Designing a nanobody against a bacterial PTS EIIB domain

A phenylalanine on a helix, with an isoleucine, an alanine and a methionine nearby, formed the middle of a hydrophobic patch edged by glutamates. That patch was the site on our target, a bacterial PTS EIIB type-2 domain-containing protein. Every structure and outcome here came from prediction rather than measurement.

The target was: MAKKFIVGVTACQIGIAHTFMAAESLAQALEELGCEAKIETQGATGAENVVTEEDIAHADGAIIAADVKIKGKERFDPVPTLVCKTKEVMTVAAAKSVVEELLEAIN

The starting nanobody was: QLQLVESGGGLVQAGGSMRLSCAASGSLGNYFVGWHRQAPGKQRELVAAIYGGITDYDDSVKGRFTISRDNTKNTVYLQMNSLKVEDTAVYYCARPREGDPGRFYWGQGTQVTVSS

Structure prediction before any mutation:
Amino acid sequence: MAKKFIVGVTACQIGIAHTFMAAESLAQALEELGCEAKIETQGATGAENVVTEEDIAHADGAIIAADVKIKGKERFDPVPTLVCKTKEVMTVAAAKSVVEELLEAIN
Amino acid sequence: QLQLVESGGGLVQAGGSMRLSCAASGSLGNYFVGWHRQAPGKQRELVAAIYGGITDYDDSVKGRFTISRDNTKNTVYLQMNSLKVEDTAVYYCARPREGDPGRFYWGQGTQVTVSS
């Protein structure tokens, strides 16, 4: 049974604490739930770990955890996508709840 | 492979001050570094972060803690003033891995104990 591959983007107003903490929590939650993860951050100094067209083509779903409008949101149009605020995924436990919601929707 | 080593913890009376250091085995640059803490029985929480010239603090420590960076020493500091018993925790520094920011390098931690 192949692992699910979930992509994501985090972005917050200041572009530091919430952006990076949400990214870590999501990545860890995904891995603990048996998924492969790639989480892009759109931080104060720009985007990192950018989700590519090839990533989208192989992705089973996406999570956008953002407090601001993200750059390139249209990339995610082809995949099932859950949208939430960074505060909803600031811990691994909270992130697992969001990931489980996505995984149920993909099913 | 970046190593982070915290130091400067110990026992301090409430109302006192303490400065923690986070020494890196390589360049920290202007990239994100956070100070986190974990009290017994609680989840680890971010208390202060620095990224470039921008700092951010948890509300519980604003006005009492100051994060700073000395790139000539590859070191990030946490100055803790007006310490309270509830500040007792193991303090960790951490930074995201370049190119994979959902994963962090973590230090081993330094114990801070605030007595009444």
């Amino acid at each position: 049974m192949a692992k699910k591959f979930i992509v994501g983007v985090t972005a917050c107003q200041i572009g530091i604490a919430h952006t990076f903490m949400a990214a870590e929590s999501l990545a860890q939650a995904l891995e603990e739930l048996g998924c492969e993860a790639k989480i892009e951050t759109q931080g104060a100094t720009g985007a990192e770990n950018v989700v590519t067209e090839e990533d989208i083509a192989h992705a089973d779903g996406a999570i956008i955890a953002a407090d601001v409008k993200i750059k390139g949101k249209e990339r995610f149009d082809p995949v099932p996508t859950l949208v939430c605020k960074t505060k909803e995924v600031m811990t691994v436990a909270a992130a697992k709840s969001v990931v489980e919601e996505l995984l149920e929707a993909i099913n | 492979q970046l190593q982070l080593v915290e130091s400067g913890g110990g026992l301090v009376q409430a109302g006192g001050s303490m400065r923690l250091s986070c020494a890196a085995s390589g360049s920290l640059g202007n990239y994100f570094v956070g100070w986190h803490r974990q009290a017994p029985g609680k989840q680890r929480e971010l208390v202060a972060a620095i990224y470039g010239g921008i700092t951010d603090y948890d509300d519980s420590v604003k006005g009492r803690f100051t994060i700073s960076r000395d790139n000539t020493k590859n070191t990030v500091y946490l100055q803790m003033n007006s310490l309270k018993v509830e500040d007792t925790a193991v303090y960790y520094c951490a930074r995201p891995r370049e190119g994979d920011p959902g994963r962090f390098y973590w230090g081993q931690g330094t114990q801070v104990t605030v007595s009444s």

With each chain numbered sequentially, that phenylalanine was target Phe20, surrounded by binder Phe32 in CDR1, Tyr51 in CDR2, and Pro96, Pro101 and Phe104 in CDR3. A script chose mutations and applied them to the best design so far, which I'll call the incumbent.

Thr55Ile/Gly102Ala, placed in the starting nanobody, shifted predicted binding favorably, and both were carried forward. In CDR3, Gly102 had only grazed target Ala23, Glu24 and Ala27, whereas alanine settled against Ala23 and Ile39. Position 55 in CDR2 brushed target Ile16 either way. The added methyl plausibly filled a small hydrophobic space, though neither mutation was tested alone.

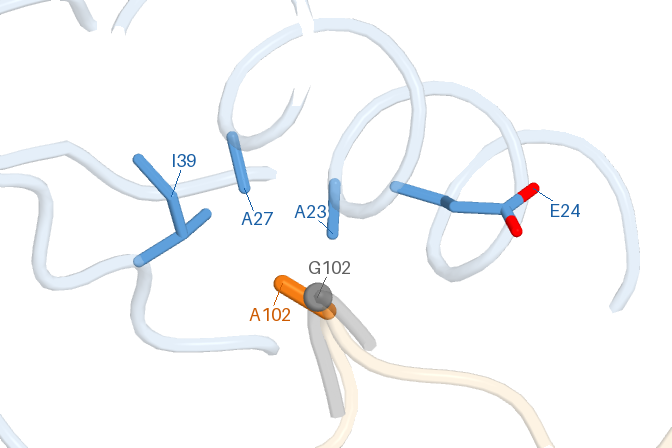
Gly102Ala, with the old residue in gray, the new in orange, and target Ala23, Glu24, Ala27 and Ile39 in blue. Here and below, any dashes link polar atoms that lie close in one sampled model; the text goes by what most predictions agree on, which may be fewer bonds.

With Phe32Pro/Pro101Gln on the binder, modelled binding went down against the incumbent. Proline at 32 gave up target Ala17, and glutamine at 101 kept target Phe20, Thr41 and Glu48 but lost Asn49. Binder Tyr51 also lost its hold on target Phe20 and its hydrogen bond to Thr45. Adding one proline and removing another may have reshaped both loops.

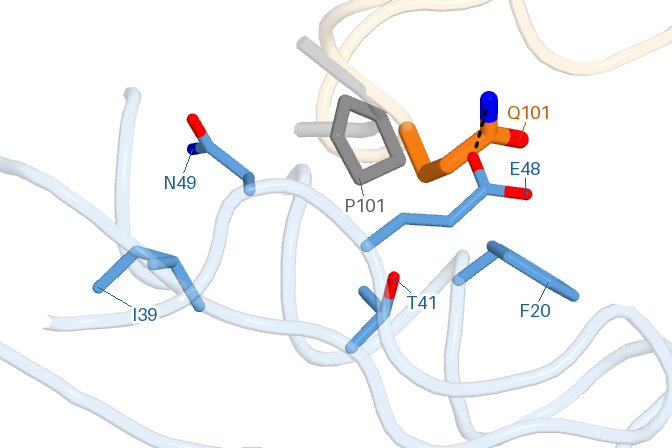
Pro101Gln beside target Phe20, Thr41, Glu48 and Asn49.

Predicted affinity following Pro96Phe turned out far lower. The proline had rested against target Phe20, and the variant could not be placed reliably. Perhaps the bulky ring did not fit, or CDR3 needed proline's rigidity.

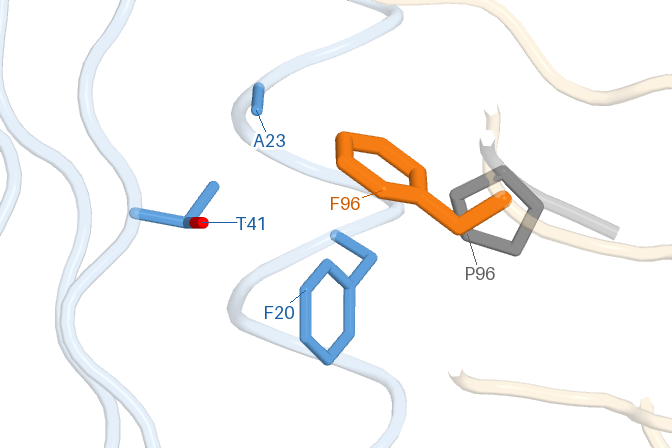
Pro96Phe with target Phe20, Ala23 and Thr41.

What Phe32Tyr/Tyr51Lys did, basically, was reduce computed binding. Tyr32 touched target Ile16 and Phe20 but missed Ala17. Lys51 kept those same two contacts and the hydrogen bond to target Thr45, but lost the packing against that threonine. Nearby, binder Tyr31 let go of target Glu48.

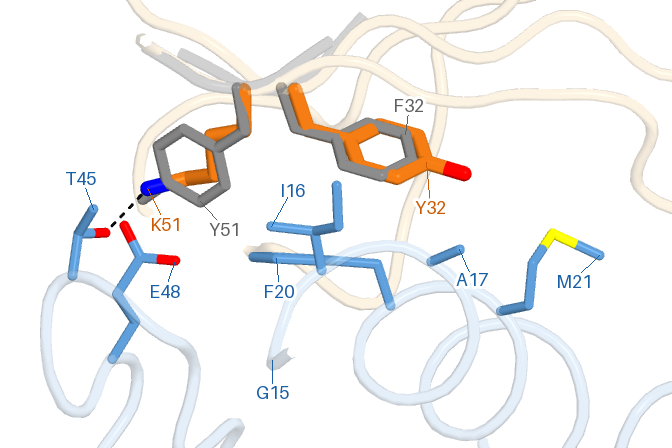
Phe32Tyr/Tyr51Lys near target Ile16, Ala17, Phe20, Thr45 and Glu48.

When the binder took Phe32Tyr alone, the complex was predicted to form more readily, and this became the incumbent. The ring still covered target Ile16, Ala17 and Phe20, so its contacts did not explain the hydroxyl's benefit. Elsewhere, binder Asp56 gained target Ile16, and binder Phe104 left target Met21. The comparison pointed to lysine as the previous design's liability, perhaps because its charge lay beside hydrophobic residues.

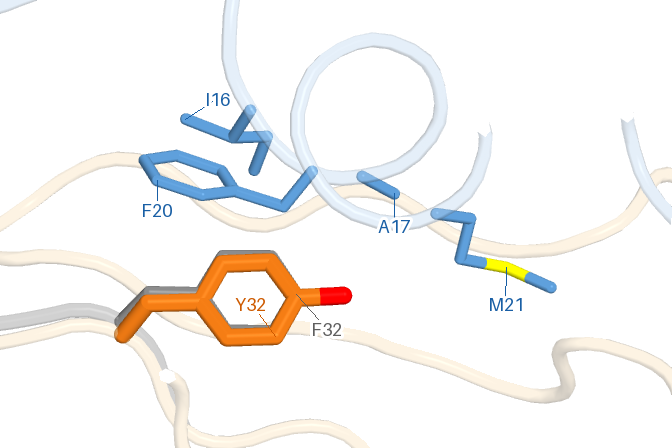
Phe32Tyr against target Ile16, Ala17, Phe20 and Met21.

The Tyr31Asn variant lost a great deal of predicted affinity. This CDR1 tyrosine had both leaned on target Glu48 and hydrogen-bonded to it, while asparagine made no lasting contact. Asparagine can donate hydrogen bonds too, but was probably too short to reach.

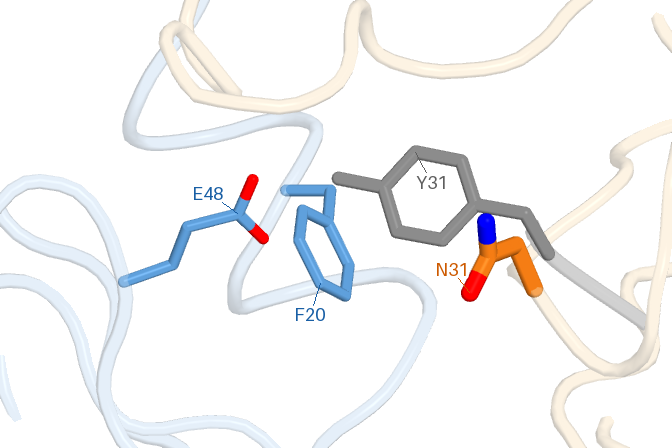
Tyr31Asn with target Phe20 and Glu48.

Ala102Lys/Phe104Tyr shifted modelled binding very unfavorably. Ala102 had sat against target Ala23 and Ile39, and Phe104 against target Phe20 and Glu24. No trustworthy arrangement emerged for the variant. A long, charged lysine could have crowded the space that suited a methyl, but this pair alone could not assign blame.

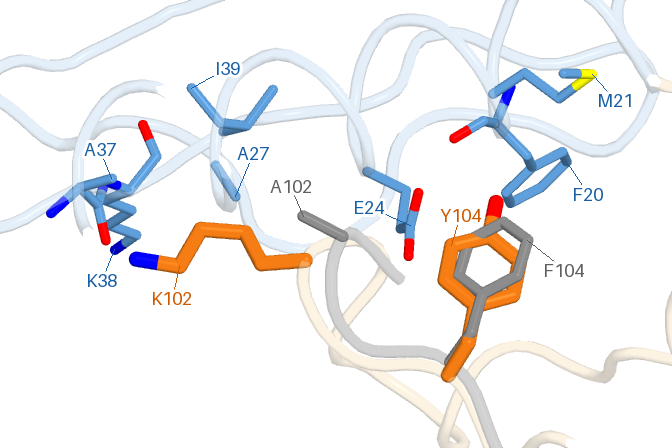
Ala102Lys/Phe104Tyr laid onto the incumbent's pose, near target Phe20, Glu24, Ala27 and Ile39.

With Tyr32Asn/Pro101Ile, predicted binding was far down on the incumbent. Both original rings had touched target Phe20, and the new complex was too uncertain to read. Lost aromatic surface in CDR1, lost stiffness in CDR3, or both may have been responsible.

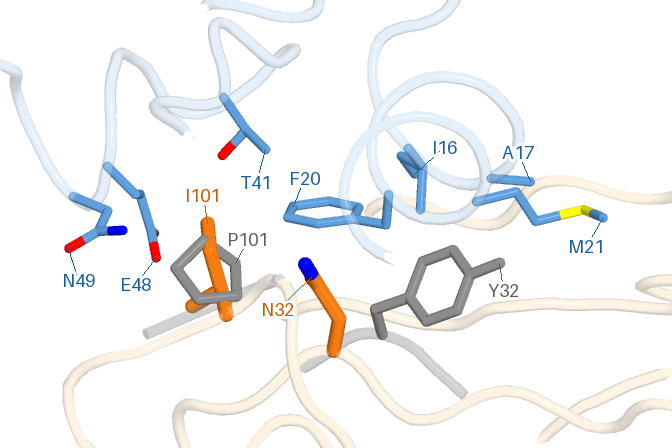
Tyr32Asn/Pro101Ile among target Ile16, Phe20, Thr41 and Glu48.

Computed affinity after Tyr32Phe/Ala49Leu came out lower. Phe32 kept target Ala17 and Phe20 but lost Ile16. In CDR2, binder Ala49 had fitted against target Ala17, which the larger leucine merely skimmed, and framework Leu46 came away from target Ala17 and Met21. Leucine may have wedged the surfaces apart, although the pair also undid an earlier gain.

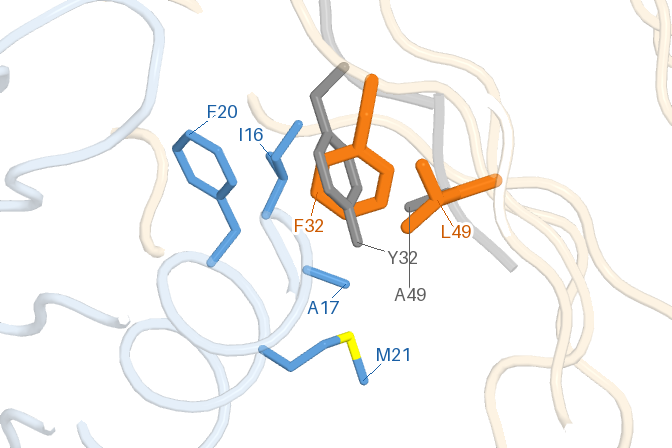
Tyr32Phe/Ala49Leu beside target Ile16, Ala17, Phe20 and Met21.

What Tyr32Trp/Tyr51Leu did was weaken expected binding. Tryptophan kept the contacts of Tyr32 and added a hydrogen bond to the backbone of target Ile16. Leu51, however, held only target Ile16, giving up Phe20 and Thr45. Those losses may have outweighed the new bond.

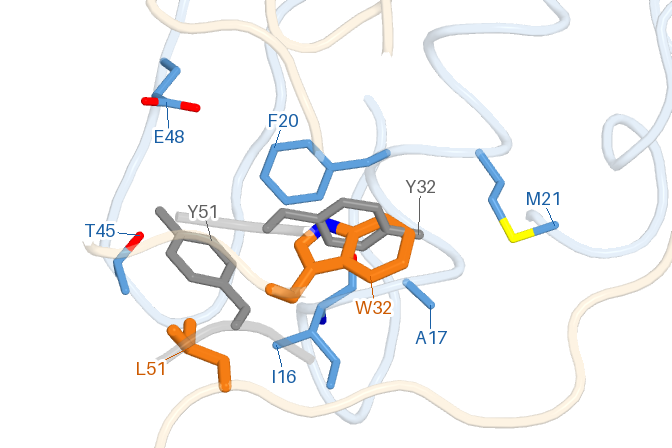
Tyr32Trp/Tyr51Leu with target Ile16, Ala17, Phe20 and Thr45.

When the binder underwent Phe104Tyr by itself, the complex was expected to form less readily. Tyrosine stayed against target Phe20 and Glu24 and even hydrogen-bonded to the backbone of Phe20 and Met21. Meanwhile, binder Asp56 lost target Ile16, and binder Pro101 lost target Asn49. Possibly the new bonds did not repay the cost of stripping water from the hydroxyl.

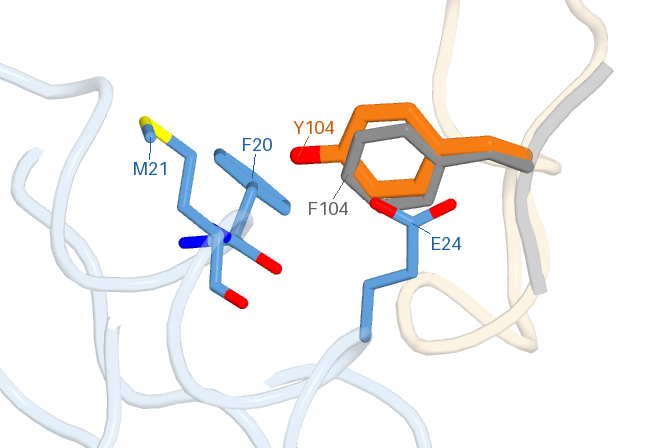
Phe104Tyr next to target Phe20, Met21 and Glu24.

The Ala102Asp variant lost much of its computed affinity. Where alanine had nestled against target Ala23 and Ile39, aspartate yielded no dependable model. A carboxylate would probably be unwelcome in that hydrophobic spot, especially near target Glu24. Together with the lysine design, this suggested a preference for something small and uncharged.

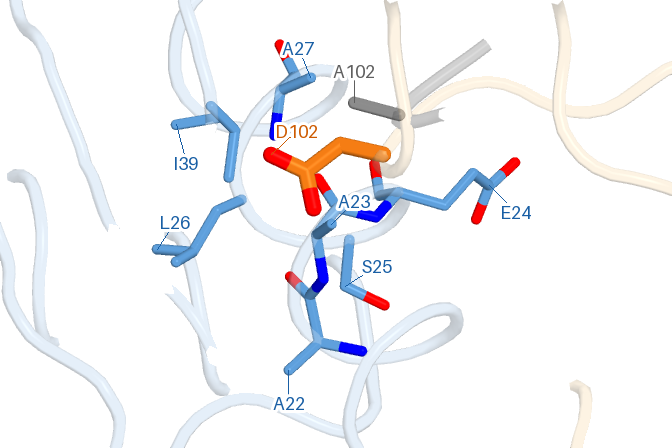
Ala102Asp laid onto the incumbent's pose, with target Ala23, Glu24, Ala27 and Ile39.

Tyr51Lys/Asp56Tyr, placed in the incumbent's CDR2, moved predicted binding unfavorably. Lysine kept target Ile16 and Phe20 but lost Thr45, while position 56 traded target Ile14 and Ile16 for Ala17. As in the other Lys51 design, binder Tyr31 parted from target Glu48, so some of the cost may have been indirect.

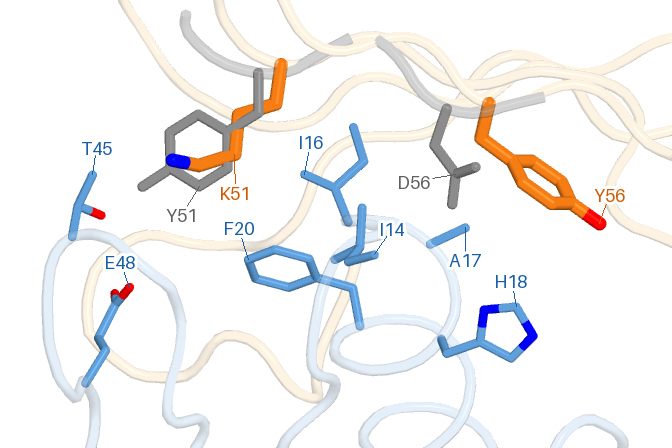
Tyr51Lys/Asp56Tyr near target Ile14, Ile16, Ala17, Phe20 and Thr45.

With Tyr32Phe/Tyr51Phe, modelled binding went down steeply. Phe32 retained the same neighbors, but Phe51 lost target Phe20 and the hydrogen bond to Thr45, lying against Ile16, Ala44 and Thr45. Only two hydroxyls had gone, and they may have helped to position the rings.

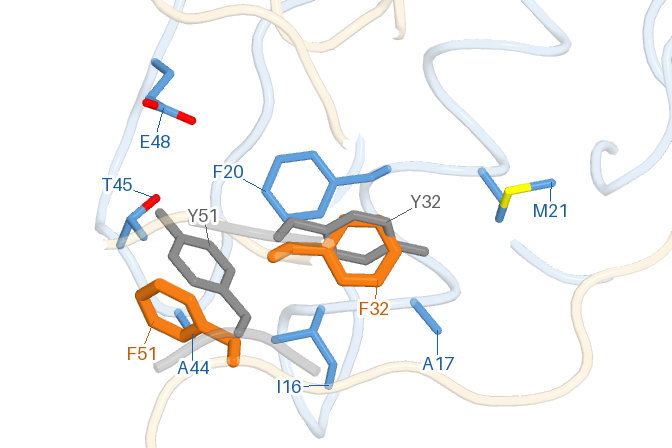
Tyr32Phe/Tyr51Phe with target Ile16, Phe20, Ala44 and Thr45.

Predicted affinity following Tyr32Gln proved far lower. Glutamine still touched target Ile16 and Phe20, and swapped packing against Ala17 for a hydrogen bond to its backbone. Binder Tyr51 lost target Phe20 and its bond to Thr45, while framework Gln43 reached the backbone of target Val92 and Ala93. Without a ring at 32, the nanobody seemed to sit differently.

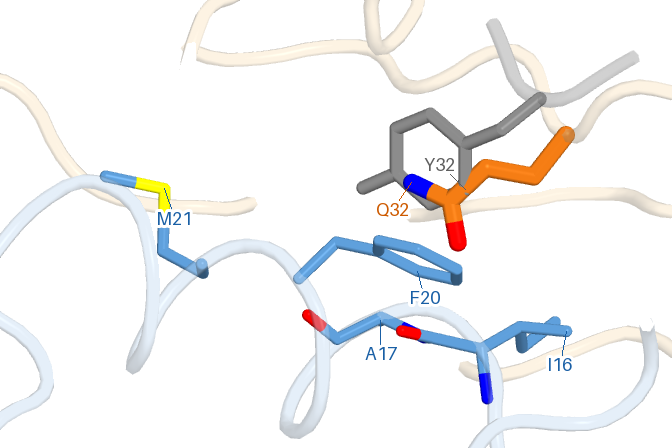
Tyr32Gln beside target Ile16, Ala17, Phe20 and Met21.

What Tyr51Met/Phe104Ile did was boost predicted binding, and both were kept. Methionine gave up the hydrogen bond to target Thr45 but preserved packing against Ile16, Phe20 and Thr45, as no other replacement there had. Its flexible, nonpolar chain may have followed that surface well. Ile104 kept target Glu24 and left Phe20, and binder Asp100 gained a hydrogen bond to target Asn49, one also seen in losing designs. Neither mutation could be credited separately.

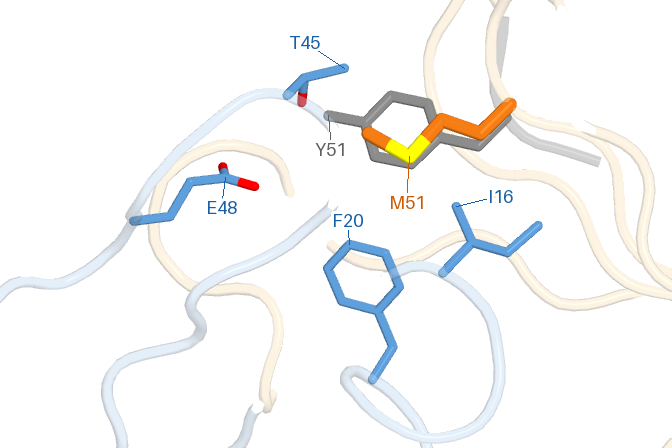
Tyr51Met with target Ile16, Phe20, Thr45 and Glu48.

That made Phe32Tyr/Tyr51Met/Thr55Ile/Gly102Ala/Phe104Ile the best design overall. It was predicted to bind far better than the start, with moderate confidence in the modelled interface.

Its sequence was: QLQLVESGGGLVQAGGSMRLSCAASGSLGNYYVGWHRQAPGKQRELVAAIMGGIIDYDDSVKGRFTISRDNTKNTVYLQMNSLKVEDTAVYYCARPREGDPARIYWGQGTQVTVSS

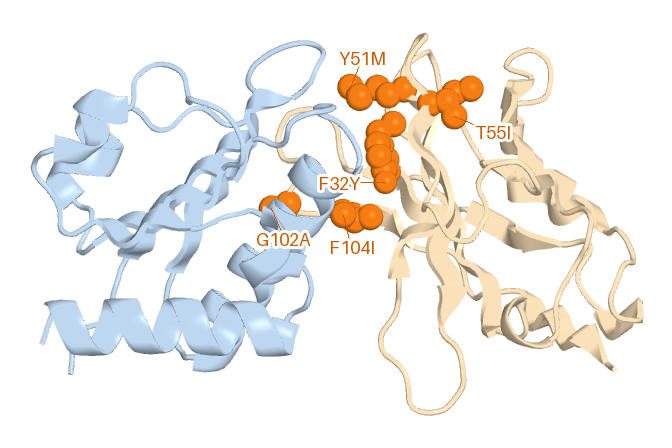
The whole final complex, with the target in pale blue, the binder in pale orange, and side chains that differ from the start as orange spheres.

So what did this target want? The predictions favored hydrophobic cover over target Ile16, Ala17 and Phe20, supplied by tyrosine at binder position 32, proline at 96, and methionine or tyrosine at 51 reaching across to target Thr45. They favored tyrosine at binder 31 to meet target Glu48 and, on the evidence of paired mutations, alanine at 102 against target Ala23, proline at 101 and a nonpolar residue at 104. At the rim, the final model had a salt bridge from binder Arg103 to target Glu31 and a hydrogen bond from binder Trp106 to target Glu24, neither tested by mutation.

On the binder, the predictions went against amide side chains at 31 and 32, a bulky ring at 96, charge at 51 or 102, and tyrosine at 104. Extra hydrogen bonds were no guarantee of progress, and the favored designs kept a close, largely nonpolar fit around target Phe20 while holding on to Glu48 at its edge.